Substitutions in an antibody Fv against an Hpt domain-containing protein

The target is an Hpt domain-containing protein from Novosphingopyxis: MSFLDKGEPALAVPLLDAEQTEQLLQTTGFEAFSGFMAGFVGELENRPAIIAEQWTLGDHAAARASAHYLKGPALTIGAARIAALCESIERGDEDRSQRLIGLLQEAAEETGRAVRALIAL

The starting Fv, with heavy (HC) and light (LC) chains each numbered sequentially: VH: QVQLVQSGAEVRKPGASTKVSCKASGYTFTDYQMHWVRQAPGQGLEWMGIINPDNGVKTYAQKLQGRVTMTRDTSTSTVYMELSSLRSEDTAVYYCARSLGSSPEAKFSMGYWGQGTLVTVSS VL: QSVLTQPSSVSGTPGQRVTISCSGSSSNSGSNFVNWYQQLPGTAPKLLIYGNNKRPSGVPDRFSGSKSGTSASLAISGLQSEDEADYYCAAWGIALLATVFGGGTKLTVL

Structure prediction before any mutation:
């Protein structure tokens, strides 16, 4: 039933890269780490919707630039699936872009829930 | 100086519920998360969940989701674990355990342990 | 659901160095930190190692931890008779928001 999603390489990537996230925490300490994670959650609340709107309005170059903008912070904190999806959207695969943007919105919700729960625990 | 004192042993029938308490002393209760871990006779350790006593936020082991409830009472510095729909395989010693610290790596590190509470489920 | 595999038992003689392995099955969860716990018979567990390789205050430096990929190891140098106990690895991660214990390893000091 989910054959459409099986061929997407980004879905094989975990939501978070353990080594990158651990390294960020060790390098910055908990307070700074929590600040970076909270800021990233804030981007996840807005940036995927911005990308979807830009695509729907036909401004595909803006959508690709917005994906590039989100990719940087995602790589920094170890949000590996979001980074992979942003990379695929940025490369301009128009045949898949609407689906990739939907997958990005789903990954952002899932990552945001996990990070908010960790911070709140 | 950190001390976690748990409620006494219980015997329950299948289908009933049990509620185990863990009273904390020797530290600021709301600064550290509390875990629950159980151990069936002759078996290994099984993590049940974690609660932040400051805000009541909690996460449970997926296997126990729907049967376990963790609460706290900040006025008595006490956490509670309630397990419902008991089965014979729920017979175990139940431990509360305080986190080592508040950072993520210390939060999921069980640095201080209660004495354990035996809960026996038999017909 | 993650599974952590430990040998059921290991043994050594006083003064030796022993290692206890802990290996995880493949998982899509992102972050894994490994802790080690010691349990003497009839007592509650005690934290030996957290964050893969850190010792809490009061744990002697002859206990050490390491992690590579999905495998972790507890090393005990200068083995002593009081080290005879059960040892559990545990893994947790930011994406998991949960802890999973290994099955435990009985260490016998001969």

Nothing here is measured: every structure and every effect on binding is a computed prediction.

Is HC Ser102Asn, in CDR-H3, expected to strengthen or weaken binding to the target?

Prediction: Neither; binding stays about the same. The serine only grazes target Phe30, so there is probably little to lose, and the asparagine cannot be placed reliably. The starting design remains the template, the best design so far, from which each mutant is made and against which it is judged.

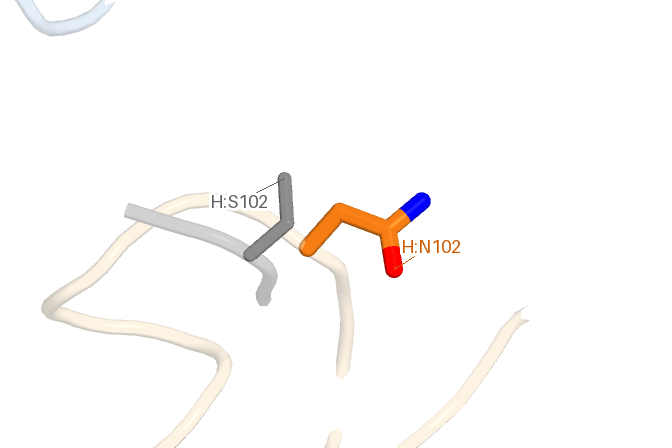
HC Ser102Asn, with the old side chain gray and the new one orange; target residues, blue in other close-ups, are too distant to appear. Each close-up shows one of several predicted models, with close polar atoms joined by dashes; some don't hold up in repeat predictions, and the text doesn't count them.

If we swap in HC Pro104Leu, also in CDR-H3, does the binder hold onto the target any differently?

Prediction: Not really; it holds much as before. Proline rests against target Leu25 and Phe30, whereas leucine lies against target Leu118. Trading one hydrophobic patch for another seems to bring no net gain, and the template is unchanged.

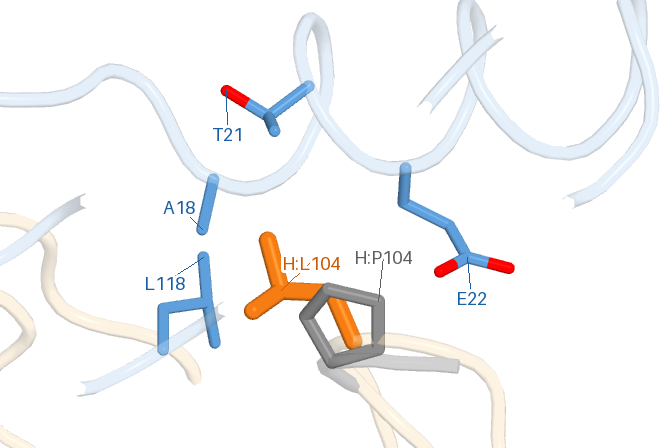
HC Pro104Leu, with the old binder overlaid on the new pose, beside target Ala18, Thr21, Glu22 and Leu118.

Does LC Ala95Val, in CDR-L3, make this Fv a weaker binder?

Prediction: No, binding is essentially unchanged. Valine keeps alanine's contact with target Leu16 and also reaches target Ala18. The added nonpolar contact apparently counts for little, and the substitution is not kept.

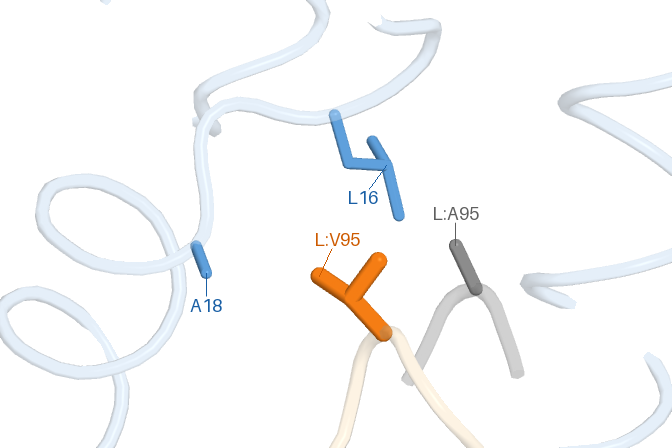
LC Ala95Val beside target Leu16 and Ala18.

Is HC Ser103Tyr, in CDR-H3, predicted to strengthen or weaken binding?

Prediction: Neither; this mutant is about level with the template. Serine sits against target Phe30. An aromatic ring could in principle pair with that phenylalanine, but the tyrosine's position is too uncertain to tell. Serine stays.

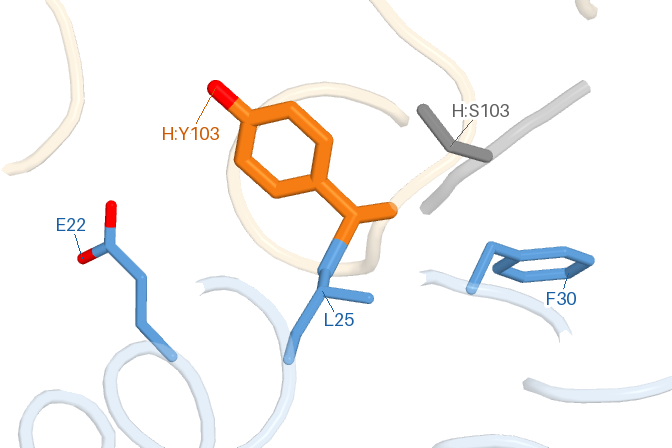
HC Ser103Tyr with target Glu22, Leu25 and Phe30.

With HC Pro104Ile in CDR-H3, does the binder hold on any differently?

Prediction: Yes, it holds on better. Where proline meets target Leu25 and Phe30, isoleucine nestles among target Thr21, Glu22, Leu25, Phe33 and Leu118, and its backbone hydrogen-bonds to Glu22. Neighboring HC Glu105 gains packing and a backbone hydrogen bond with that same glutamate. LC Phe33 picks up target Ala18, while LC Ala95 leaves target Leu16.

Replacing proline frees a backbone NH, but leucine does that too without benefit, so the fit of isoleucine's beta-branched shape probably matters. This mutant becomes the template.

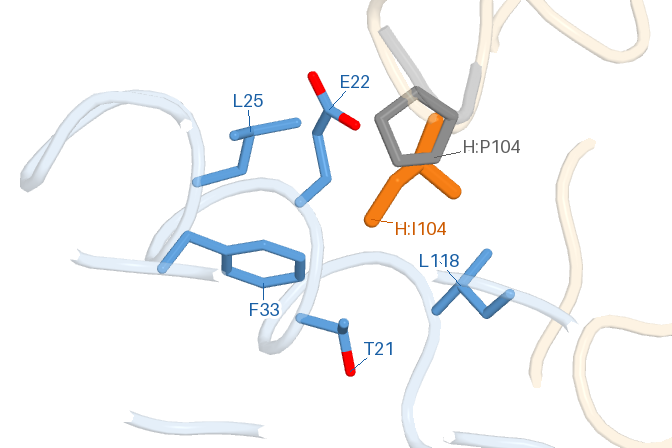
HC Pro104Ile, with the old binder overlaid on the new pose, among target Thr21, Glu22, Leu25, Phe33 and Leu118.

Does HC Ile104Thr, at the same position, make the Fv a weaker binder?

Prediction: Yes, weaker. Isoleucine spans target Thr21, Glu22, Leu25, Phe33 and Leu118, but no dependable placement emerges for threonine. Threonine is also beta-branched, yet smaller and polar, which suggests that this largely hydrophobic patch needs nonpolar bulk as well as shape. The template keeps isoleucine.

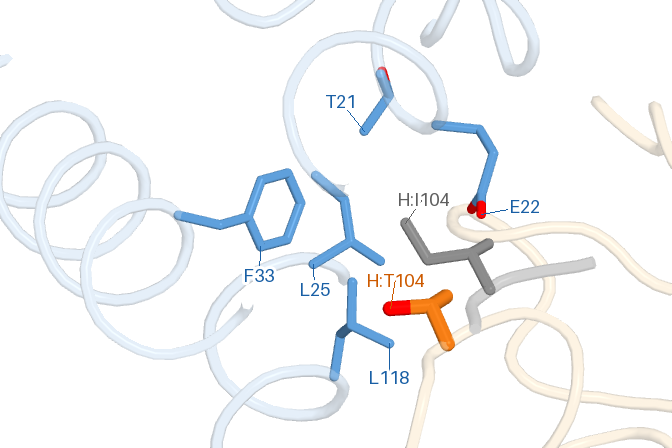
HC Ile104Thr with target Thr21, Glu22, Leu25, Phe33 and Leu118.

Is HC Glu105Ser, next along CDR-H3, expected to strengthen or weaken binding?

Prediction: It strengthens binding. The binder's glutamate presses against target Glu22, putting negative charges close together. Serine preserves the backbone hydrogen bond to Glu22 and adds another through its hydroxyl, while LC Lys54 forms a salt bridge with the same residue. The gain plausibly comes from replacing repulsion with partners that suit a carboxylate. The substitution joins the template.

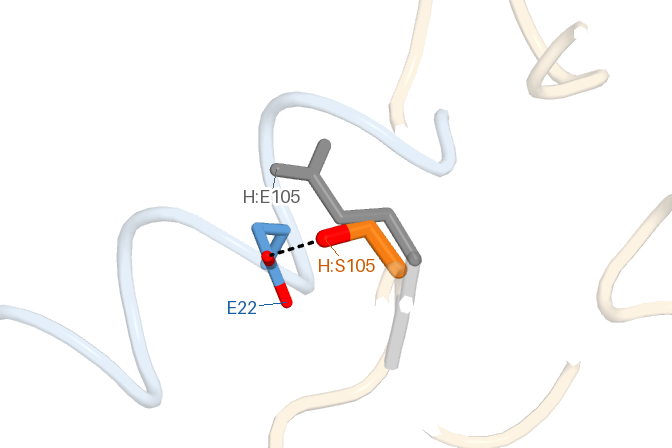
HC Glu105Ser beside target Glu22.

If we swap in HC Lys107Ile, in CDR-H3, does the binder's hold change?

Prediction: Yes, it loses much of its hold. Lysine hydrogen-bonds to the backbone of target Leu118 and Leu121 and lies along Leu121, whereas isoleucine makes no lasting contact. HC Gln33 and HC Val57 also lose target Leu121, and LC Ile94 loses target Thr21. New hydrogen bonds, from HC Asn52 to the target Leu121 backbone and from HC Ser103 to target Glu22, do not compensate.

Lysine's amine probably satisfies backbone oxygens exposed where the target's last helix ends, which a hydrocarbon cannot do. Lysine stays.

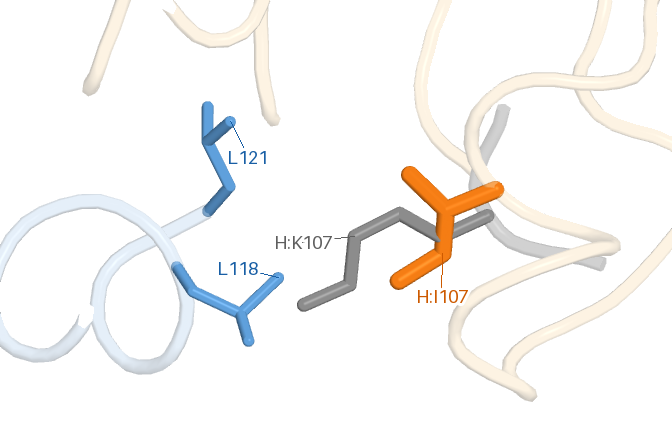
HC Lys107Ile with target Leu118 and Leu121.

Does LC Ser31Gly, in CDR-L1, make this a weaker binder?

Prediction: No, a stronger one. In the template, serine leans on target Pro14; glycine only brushes target Pro14, Leu16 and Ala18. However, adjacent LC Gly30 gains a backbone-to-backbone hydrogen bond with target Ala18, so removing the side chain may let the loop settle closer. HC Lys107 gives up its bond to target Leu118 but retains the one to Leu121. This mutant is the new template.

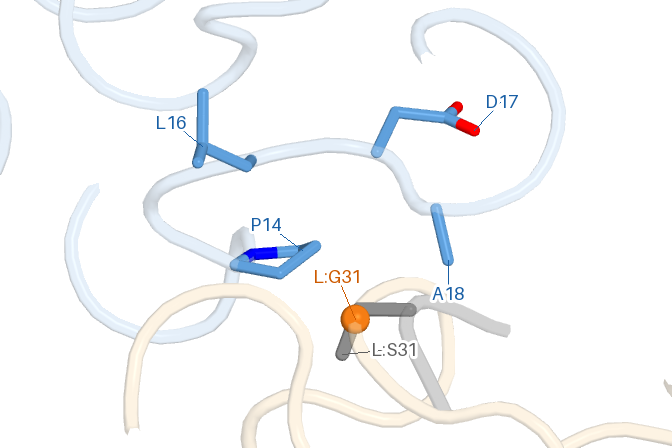
LC Ser31Gly beside target Pro14, Leu16, Asp17 and Ala18.

Is HC Lys107Val, back in CDR-H3, predicted to strengthen or weaken binding?

Prediction: It weakens binding greatly. Lysine touches target Leu121 and hydrogen-bonds to its backbone, while valine's placement is unresolved. As with isoleucine here, the likely cost is the loss of a long side chain with a charged, hydrogen-bonding tip. The template is unchanged.

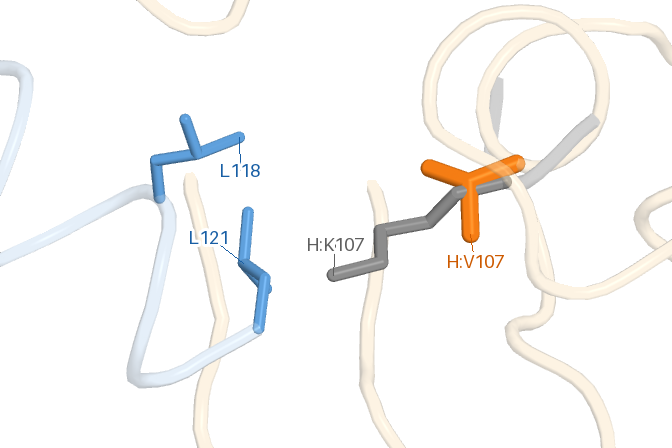
HC Lys107Val with target Leu118 and Leu121.

With LC Leu97Arg in CDR-L3, does the binder grip the target any differently?

Prediction: Not really; the grip is about the same. Leucine contacts target Ala117, Leu118 and Leu121. Arginine lies along target Arg113, Ala114 and Ala117, bringing its positive charge near that of Arg113.

Elsewhere, HC Lys107 regains its bond to target Leu118, LC Trp92 meets target Leu121, and the backbone bond with target Ala18 passes from LC Gly30 to LC Gly31. Against that, HC Ile104 loses target Leu25 and LC Ile94 loses target Ala18. Gains and costs seem to cancel, and leucine stays.

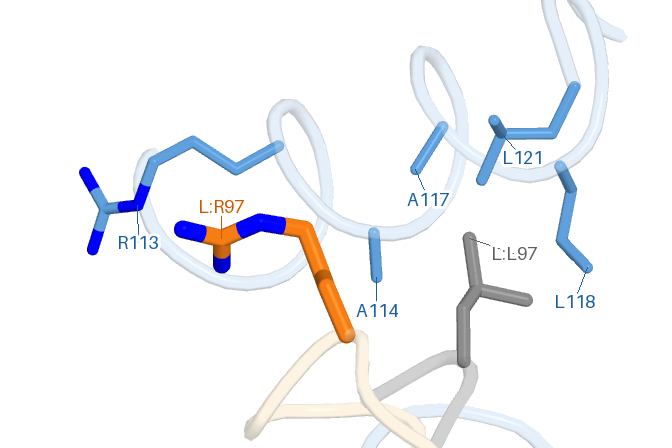
LC Leu97Arg with target Arg113, Ala114, Ala117, Leu118 and Leu121.

Does LC Phe33Tyr, in CDR-L1, make the Fv a weaker binder?

Prediction: Yes, far weaker. Phenylalanine covers target Ala18, Glu19 and Glu22, and tyrosine no longer contacts Glu22. Also lost are the LC Gly30 backbone bond with target Ala18, the LC Asn52 hydrogen bond to target Glu19 and the LC Lys54 salt bridge with target Glu22. The added hydroxyl may fit poorly against this helix and displace the surrounding polar contacts. The template keeps phenylalanine.

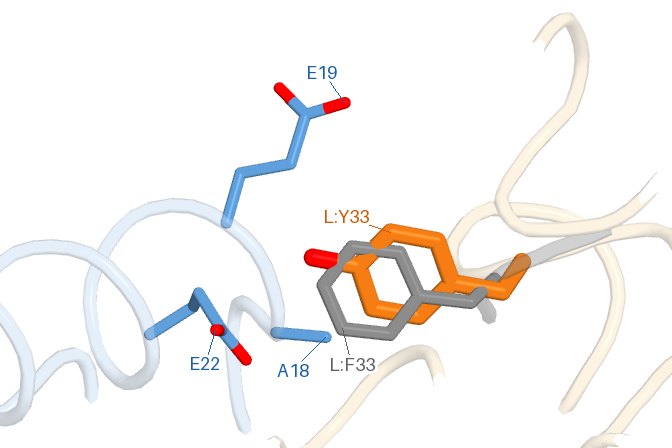
LC Phe33Tyr beside target Ala18, Glu19 and Glu22.

Is LC Ile94Asn, in CDR-L3, expected to strengthen or weaken binding?

Prediction: It strengthens binding. Isoleucine touches target Leu16, Ala18 and Thr21, whereas asparagine sits against target Leu15, Leu16 and Ala114. HC Lys107 recovers its bond to the target Leu118 backbone, LC Trp92 gains target Leu121, and LC Gly31 takes over the target Ala18 backbone bond from LC Gly30. Meanwhile, LC Ala95 loses its packing with target Leu15, as does LC Leu97 with target Leu118.

Asparagine's own contacts do not explain why a polar residue does better among nonpolar neighbors; a shift in how the binder sits may be responsible. This mutant becomes the template.

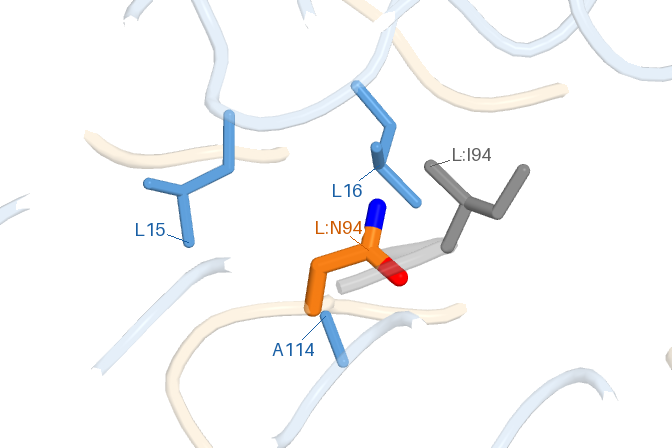
LC Ile94Asn, with the old binder overlaid on the new pose, beside target Leu15, Leu16 and Ala114.

If we swap in LC Ala95Ile, next along CDR-L3, does the binder hold on any differently?

Prediction: Yes, its hold loosens. Alanine skims target Leu15 and Glu110, while isoleucine finds no stable contact. LC Asn94 loses target Leu16 and Ala114, LC Trp92 moves from target Leu121 to Ala18, and LC Leu97 regains target Leu118. Valine is tolerated here in the starting design, but the larger isoleucine seems to unsettle the loop in this template. Alanine stays.

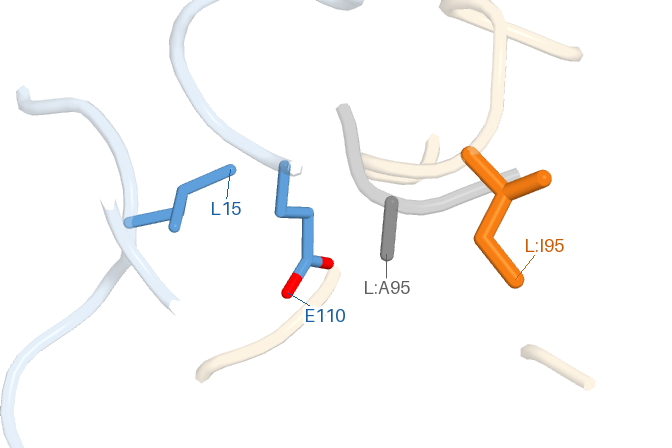
LC Ala95Ile with target Leu15 and Glu110.

The best design overall carries HC Pro104Ile + HC Glu105Ser + LC Ser31Gly + LC Ile94Asn. It is predicted to bind far better than the starting Fv, and its interface is modelled with confidence.

Its sequence is: VH: QVQLVQSGAEVRKPGASTKVSCKASGYTFTDYQMHWVRQAPGQGLEWMGIINPDNGVKTYAQKLQGRVTMTRDTSTSTVYMELSSLRSEDTAVYYCARSLGSSISAKFSMGYWGQGTLVTVSS VL: QSVLTQPSSVSGTPGQRVTISCSGSSSNSGGNFVNWYQQLPGTAPKLLIYGNNKRPSGVPDRFSGSKSGTSASLAISGLQSEDEADYYCAAWGNALLATVFGGGTKLTVL

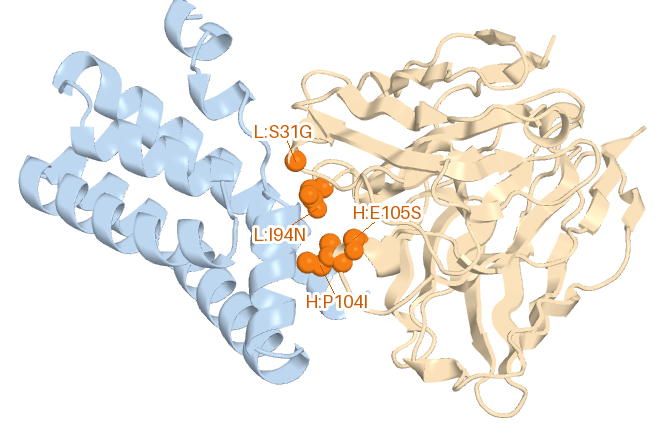
The final complex, with the target pale blue, the binder pale orange and the side chains that differ from the start as orange spheres.

What does this target want from a binder? Around target Ala18 to Glu22, the predictions favor close packing together with partners for the acidic residues. HC 104 does best with isoleucine, which bridges to target Leu118; leucine is no better than proline. Target Glu22 takes hydrogen bonds from serines at HC 103 and 105 and a salt bridge from LC Lys54, while target Glu19 pairs with LC Asn52. Phenylalanine is preferred at LC 33, and glycine at LC 31, where the backbone meets target Ala18.

At the target's C-terminal end, the predictions favor lysine at HC 107, which joins HC Asn52 and Asn55 in hydrogen-bonding to the target backbone. HC Gln33, Ile50 and Val57 and LC Trp92 surround target Leu121, though these positions are not varied here. In CDR-L3, asparagine is favored over isoleucine at LC 94, a small alanine suffices at LC 95, and arginine offers no advantage over leucine at LC 97.

The predictions argue most strongly against isoleucine or valine at HC 107 and tyrosine at LC 33. They also disfavor threonine at HC 104, isoleucine at LC 95, and a negative charge at HC 105 facing target Glu22.